# Mutating a minibinder against a DUF1018 domain-containing protein

The target, a DUF1018 domain-containing protein: MQIDINSRKQLNKPENYAAFYSLLNRLPTSDRDALKESIVSQYTEGRTTSLRDMTLKEYSAAVSAMQKLVPPTYQEQLRKILRQKRSAVLHQMQLLGIDTADWDRVNAFCRDSRIAGKEFRELDCEALDTLQVKLRAIRRKRENKQQ

The starting minibinder, 66 residues long: SSELSPEQERALERAGRALRAGDEEEFYRAIQEAFGGPSIADIMPSPPVIASVLRVHAAALERRQQ

Modelled complex:
């Protein structure tokens, strides 16, 4: 069983550096190479200026900070909103006792015409909002019966 | 060509002056202008990136005066 050795190396390093460079290209600077080195040095406490020498924790902290300072693109905004709405609906399903780690169960629940009439993965933001309201109403009805 | 617009350059220079003067409100407004509109709440948790941008800009200005 040798997969743990290789996984240990990958867990300490990011999968790739595309997110950093995308954000770096959107920061207000006239010298992107110097800015890259300065950010890497700051988040490694002066240890290195090389992106490849960062730990995953250091890299994630730098990327998170850069993301807050760079305006999201329209598509990034839409994906974030969709993720937030999906998370809220899944949370309501968990509170109703649905195993949300089991996608067959989640999609089967959503396929019921009285619930959503579509699989969970097919729901747009408006359908997710509607479903969230519906699930909250179902939960309120359960709580009232348990007095 | 430079990727830093004249408006962004002026905003970074305003931010540097505000930082030295201790003018917190002007500093945050100048940073918002330079970065394209992050909220003040988003600016406050990310001081090392902002410091890096300002430091690199200051170094670029010094090179142009040589």
């Amino acid at each position: 069983m040798q997969i743990d050795i290789n996984s240990r190396k990958q867990l300490n390093k990011p999968e790739n550096y595309a997110a950093f460079y995308s954000l770096l290209n959107r920061l207000p600077t006239s010298d992107r190479d110097a800015l890259k080195e300065s950010i890497v040095s700051q988040y490694t406490e002066g240890r290195t200026t090389s992106l490849r020498d960062m730990t995953l924790k250091e890299y994630s902290a730098a990327v998170s900070a850069m993301q807050k300072l760079v305006p999201p693109t329209y598509q990034e905004q839409l994906r974030k909103i969709l993720r937030q709405k999906r998370s809220a609906v899944l949370h309501q399903m968990q509170l109703l006792g649905i195993d949300t780690a089991d996608w067959d169960r989640v999609n089967a629940f959503c396929r019921d015409s009285r619930i959503a009439g579509k699989e969970f993965r097919e729901l747009d933001c408006e359908a997710l909002d509607t479903l969230q309201v519906k699930l909250r109403a179902i939960r309120r009805k359960r709580e009232n019966k348990q007095q | 060509s430079s990727e830093l617009s004249p408006e962004q350059e002026r905003a970074l220079e305003r931010a540097g002056r505000a930082l030295r003067a201790g003018d917190e409100e002007e500093f945050y407004r100048a940073i918002q202008e330079a970065f394209g509109g992050p909220s003040i709440a988003d600016i406050m948790p990310s001081p090392p990136v902002i410091a890096s941008v300002l430091r690199v800009h200051a170094a670029a200005l010094e090179r142009r005066q040589q």

The site on the target includes a loop from L27 to D31, a helical stretch carrying A34, L35, S38, I39, Q42 and Y43, and another carrying A65, M66, K68 and L69. It mixes nonpolar surface with polar and charged groups. All structures and binding effects here come from building and evaluating computer models, not from measurement. Mutations are always in the binder, and each mutant is made from, and compared with, the best design so far.

## The target loop and neighboring helices

What does E3F do in the binder's N-terminal loop?

Prediction: It is predicted to impair binding greatly. E3 only grazes target R32, and F3 only grazes target T29, so the ring appears to give up a charge without finding a place to pack. Binder P38 also loses its contact with target L69.

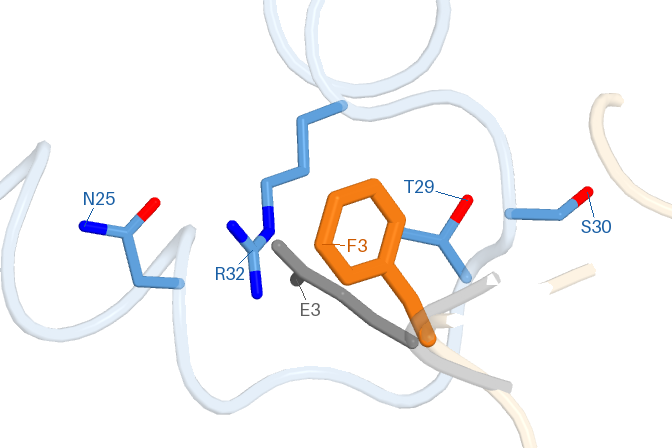
E3F near target N25, T29, S30 and R32, with the old side chain gray, the new one orange and target residues blue. Here and below, any dashes link polar atoms that lie close in one sampled model; the discussion ignores those that don't recur across predictions.

How do D42N in helix 3 and A51I in helix 4 fare together?

Prediction: Predicted affinity rises, and both mutations are carried forward. Binder N42 rests against target K68 as D42 did, while I51, like A51, hardly reaches target Q42. Binder P48 gains a backbone hydrogen bond to target Q42, and binder R55 loses its hydrogen bond to target S38. Neither mutation can be credited alone.

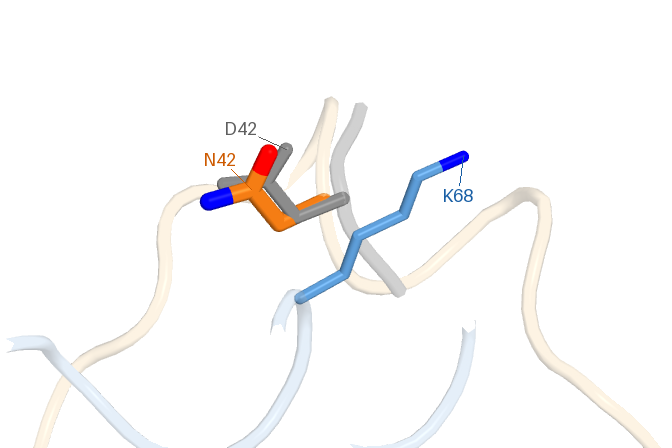
D42N beside target K68.

What follows from V49A and R63Q, both in helix 4?

Prediction: Predicted affinity falls sharply, and the binder cannot be placed reliably. V49 had nestled among target L27, Y43, A65, M66 and L69, while R63 formed a salt bridge with target D31. Alanine would underfill that hydrophobic pocket and glutamine lacks the charge, so either could be responsible.

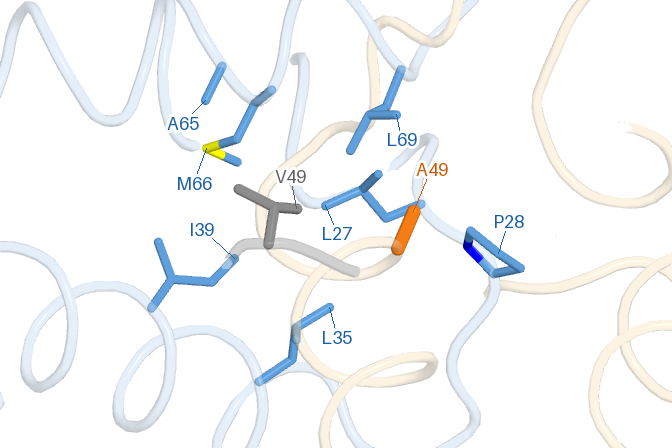
V49A laid onto the earlier pose, among target residues including L27, A65, M66 and L69.

What happens when E3D shortens the acidic side chain in the binder's loop?

Prediction: Predicted affinity is essentially unchanged, and the mutant is not kept. In the best design so far, E3 lies against target R32 and forms a salt bridge with it. D3 preserves the bridge, which may be why the shorter reach is tolerated.

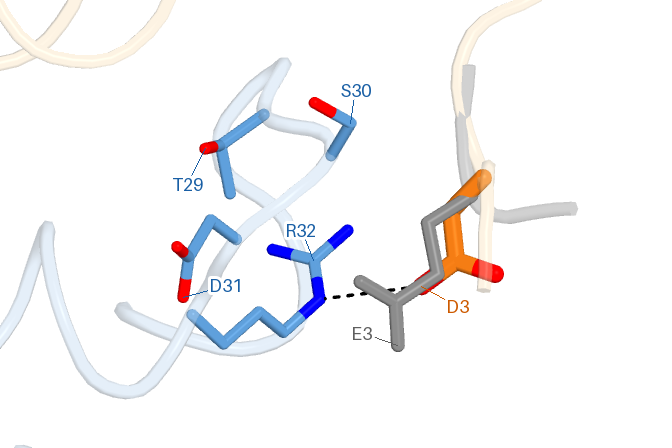
E3D near target T29, S30, D31 and R32.

How does E3F behave alongside A34F in helix 2?

Prediction: The pair is predicted to impair binding severely, leaving no dependable model of the complex. F3 cannot retain the salt bridge to target R32, and F34 adds bulk where alanine just brushed target P28. The effect of A34F itself is not isolated.

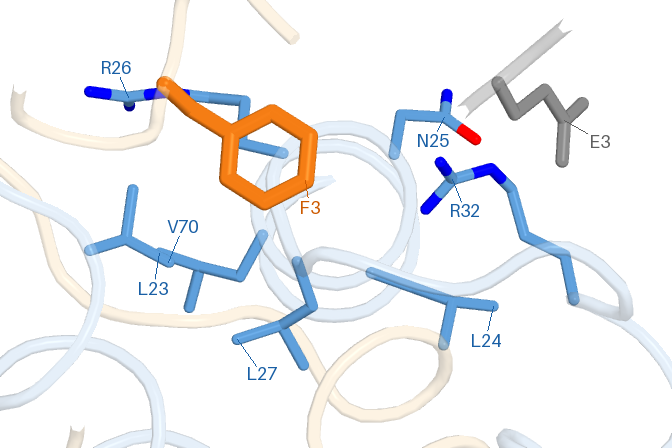
E3F laid onto the earlier pose, near target L23 through L27, R32 and V70.

What about L4F and S46M, in separate binder loops?

Prediction: Predicted affinity decreases steeply, and the binding arrangement becomes uncertain. L4 had lain along target P28, T29 and S30, whereas S46 had no persistent partner. A rigid ring may fit that target loop poorly, though methionine could also contribute.

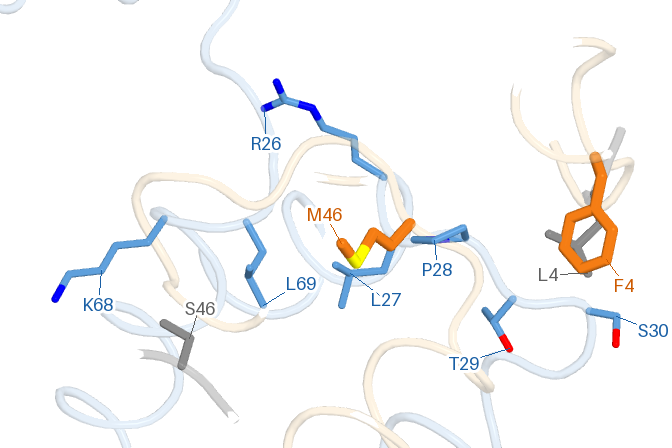
L4F and S46M laid onto the earlier pose, with target R26 through S30, K68 and L69.

What does the neutral amide of E3N change?

Prediction: Predicted affinity holds about level, so E3 stays. In place of the salt bridge to target R32, N3 hydrogen-bonds to the backbone of target N25 and L27, and its own backbone bonds to that of target T29. These bonds plausibly offset both the missing bridge and the lost packing of binder L12 against target P28.

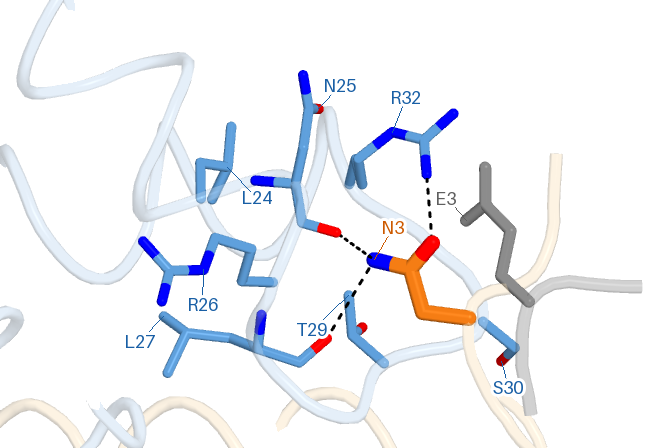
E3N with target residues including N25, L27, T29 and R32.

What is expected from E3Y combined with V56S in helix 4?

Prediction: A large fall in predicted affinity results, with no convincing placement of the binder. Tyrosine removes the charge that paired with target R32. Serine puts a small polar group where valine covered target A34 and L35. Both losses may matter.

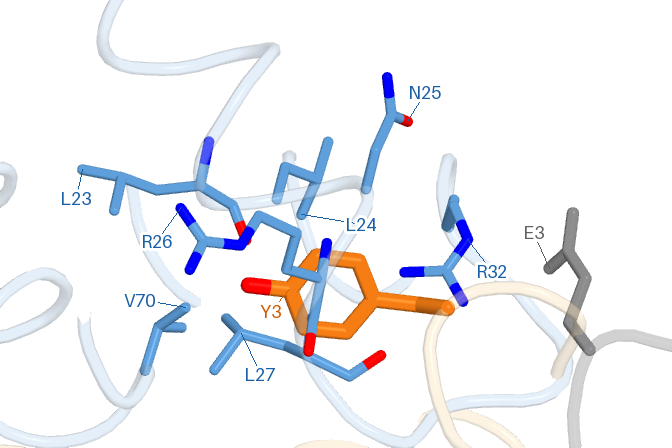
E3Y laid onto the earlier pose, near target L23 through L27, R32 and V70.

## Along the helical face and its margins

What happens when S46G removes a side chain from the loop before helix 4?

Prediction: The mutation is predicted to impair binding. Neither serine nor glycine contacts the target consistently, but binder N42 loses its packing against target K68 while binder I40 meets target L69. Glycine's flexibility may let the neighboring segment shift.

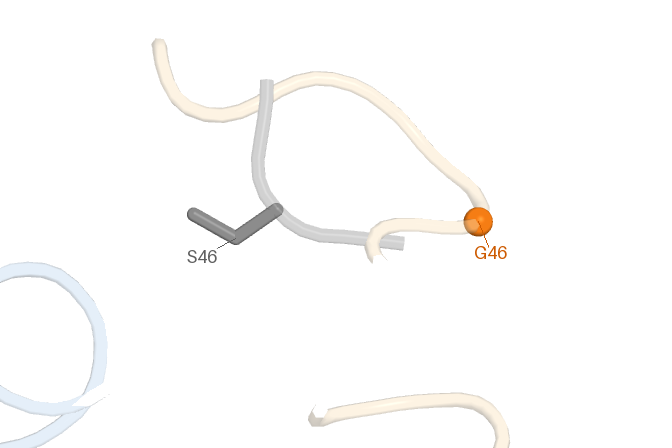
S46G, with the old binder laid onto the new pose.

How does Q8W in helix 1 affect the design?

Prediction: Predicted affinity falls substantially. Tryptophan packs against target P28, which glutamine only skimmed, but binder V53 loses its contact with that proline and binder E3 loses its salt bridge to target R32. The large ring seems to make its contact at the expense of existing ones.

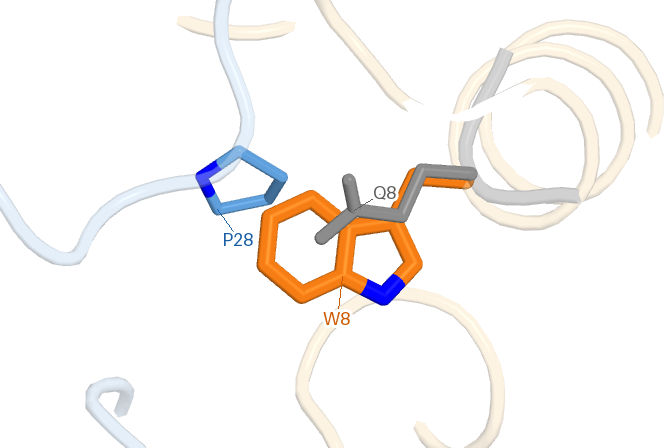
Q8W beside target P28.

What does V56N do on its own?

Prediction: It is predicted to impair binding strongly, and no trustworthy bound arrangement emerges. Valine had covered the nonpolar side chains of target A34 and L35, which offer an amide no hydrogen-bond partners. A need for hydrophobic character here would also fit the mutant containing V56S.

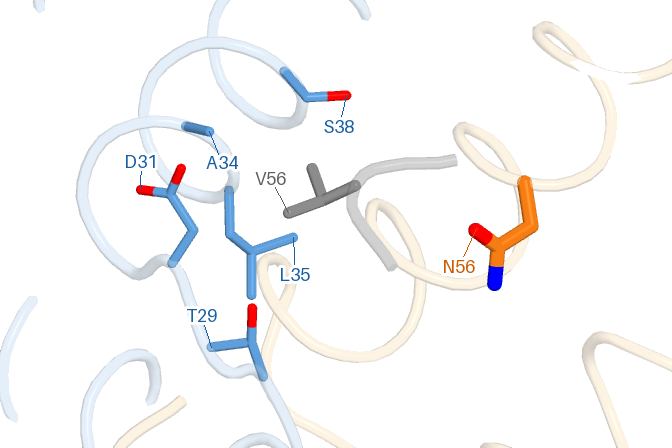
V56N laid onto the earlier pose, near target T29, D31, A34, L35 and S38.

What if N42Q and V49I each add a carbon to a side chain?

Prediction: Predicted affinity decreases. Binder Q42 trades packing against target K68 for a hydrogen bond to its backbone. I49 keeps valine's partners and also reaches target I39, while binder L12 loses contact with target P28. The pocket may be crowded, but the effects of the two mutations cannot be separated.

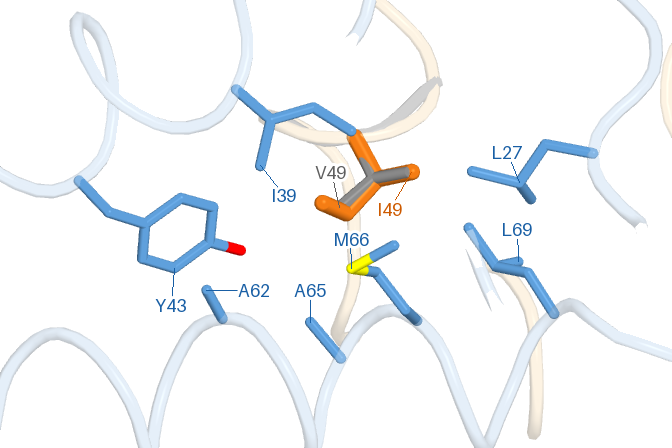
V49I among target L27, I39, Y43, A62, A65, M66 and L69.

How does P48A, early in helix 4, combine with R63Q?

Prediction: Predicted affinity falls a long way, and the binder's position is unresolved. P48 had packed against target Q42 and Y43, with a backbone hydrogen bond to the former. Alanine offers less surface and rigidity, while R63Q again removes the salt bridge to target D31. Either could account for the result.

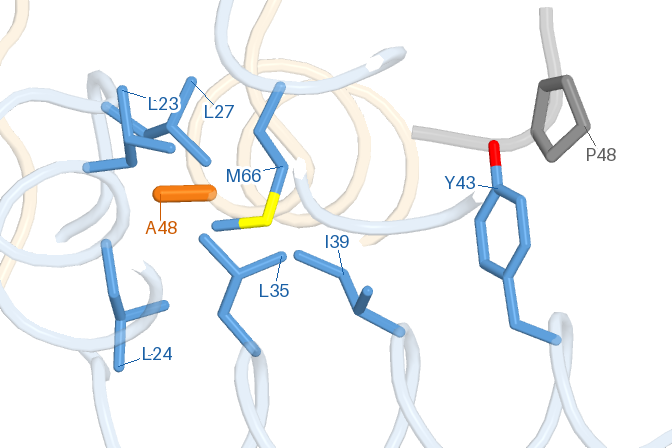
P48A laid onto the earlier pose, with target residues including L35, I39, Y43 and M66.

## Around the rim of the site

What happens when E3D is paired with R55A in helix 4?

Prediction: This mutant is predicted to impair binding greatly, and it docks differently. D3 lacks the salt bridge that E3 made with target R32, and A55 has no lasting contact. Since E3D alone was neutral, the result points to R55A or the combination, although R55's faint contact with target Q42 does not explain so large an effect.

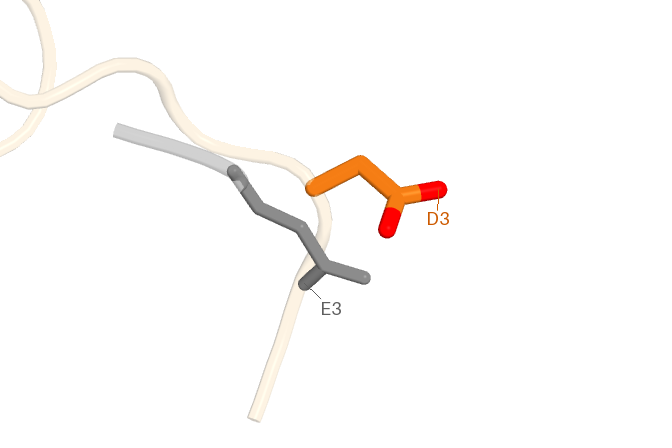
E3D, with the old binder laid onto the new pose.

And when E3D is paired with L61V, also in helix 4?

Prediction: Predicted affinity increases, and both mutations are kept. D3 maintains the salt bridge to target R32, and neither L61 nor V61 steadily touches the target. Binder S46 gains a hydrogen bond to the backbone of target A65. Given the neutral result for E3D alone, L61V may help indirectly, perhaps by adjusting how the helices settle.

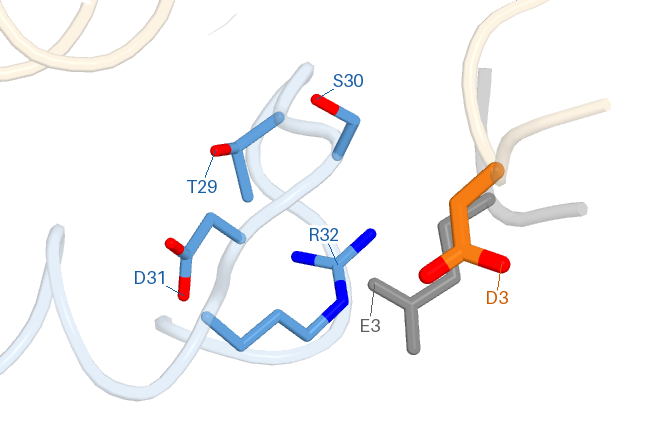
E3D beside target T29, S30, D31 and R32.

What does P45E do in helix 3?

Prediction: It is predicted to improve binding and is carried forward. Proline scarcely reached target K68, whereas glutamate forms a salt bridge with it, a likely source of the gain. Binder P38 also packs against target L69 in this mutant.

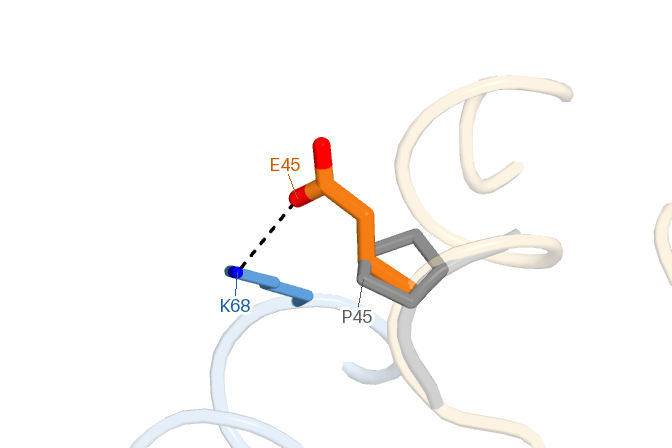
P45E beside target K68.

What if D3E lengthens one acidic side chain while E45D shortens another?

Prediction: Predicted affinity barely moves, so D3 and E45 remain. In the best design so far, D3 merely brushes target T29, and its replacement finds no regular partner. D45 lies against target K68 and retains the salt bridge, suggesting that charge matters more than length there.

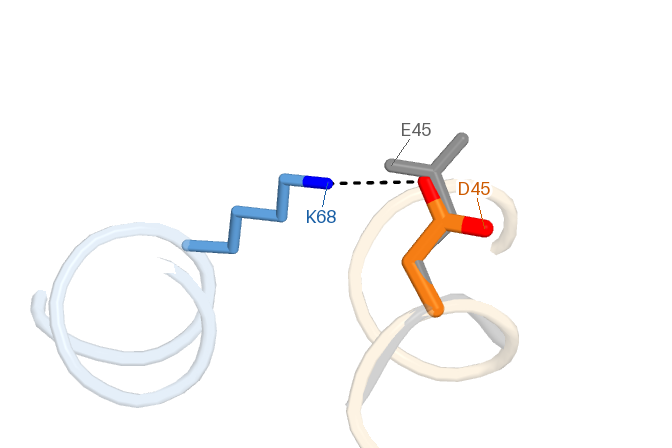
E45D beside target K68.

## The target loop and hydrophobic pocket

How do the aromatic mutations L4F and V49F fare together?

Prediction: Predicted affinity decreases greatly, with no credible docking of the binder. L4 had rested on target P28 and T29, and V49 occupied the pocket lined by target L27, Y43, A65, M66 and L69. Phenylalanine may be too bulky at either position, but neither mutation is tested alone.

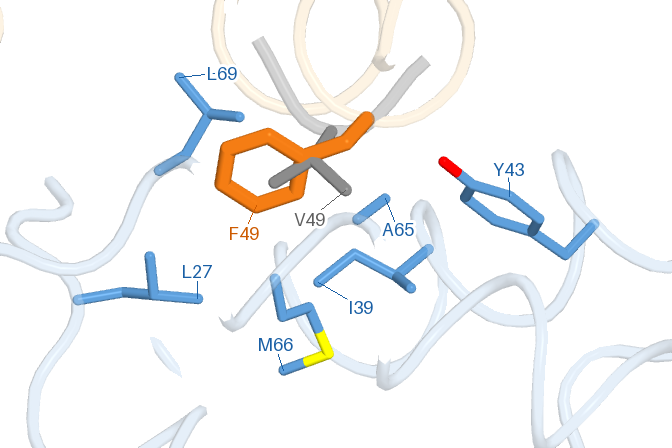
V49F laid onto the earlier pose, among target L27, I39, Y43, A65, M66 and L69.

What does the smaller side chain of L4V do?

Prediction: Predicted affinity stays about the same, and L4 is retained. Valine keeps leucine's contacts with target P28 and T29 and adds target S30. Either aliphatic side chain appears able to cover this loop.

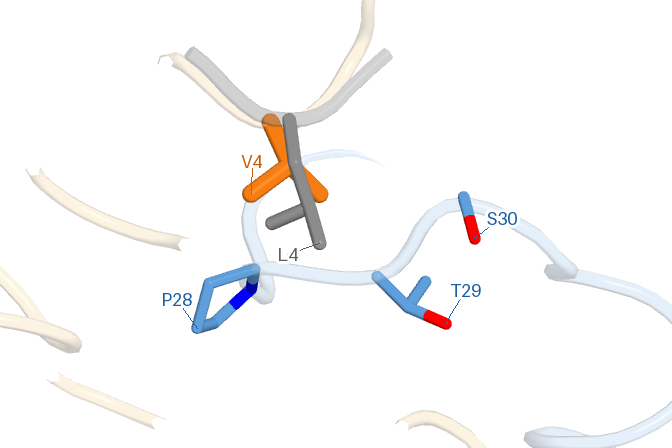
L4V against target P28, T29 and S30.

## The whole interface

The best design overall carries E3D, D42N, P45E, A51I and L61V. Its predicted affinity is far higher than that of the starting design, and its interface is modelled with confidence.

Its sequence: SSDLSPEQERALERAGRALRAGDEEEFYRAIQEAFGGPSIANIMESPPVIISVLRVHAAAVERRQQ

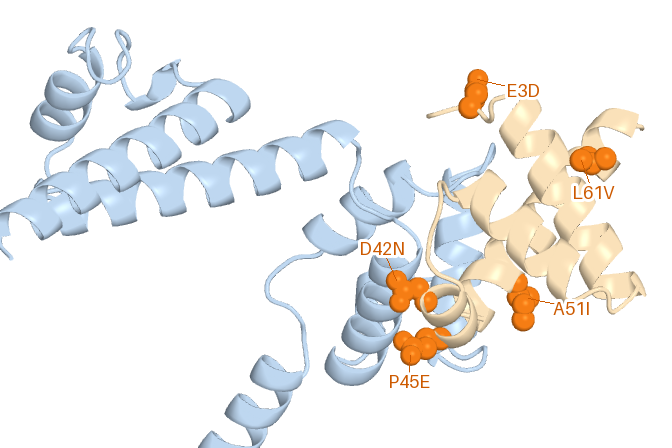
The final complex, with the target pale blue, the binder pale orange and side chains that differ from the start as orange spheres.

The predictions favor a binder that lays a largely hydrophobic helix across this target. Binder V49 fills the pocket around target L27, Y43 and M66, flanked by binder P48, I50 and V53, while binder V56 covers target A34 and L35. The case for a nonpolar side chain is clearest at position 56. Valine also looks safest at 49, although its replacements all came with second mutations. Binder L4, L12, F35 and P38 extend the packing over target P28 or L69, and valine serves about as well as leucine at position 4.

Around this center, the favored design pairs an acidic residue at binder position 45 with target K68, and binder R63 with target D31. Binder N42 and S46 hydrogen-bond to the target backbone, and binder S52 to target S38. The predictions also favor glutamate, aspartate or asparagine at binder position 3, and keeping binder I51, R55 and V61 despite their sparse contacts. They argue against aromatic rings at position 3, tryptophan at 8, glycine at 46, polar residues at 56 and, less certainly, phenylalanine at 4 or 49.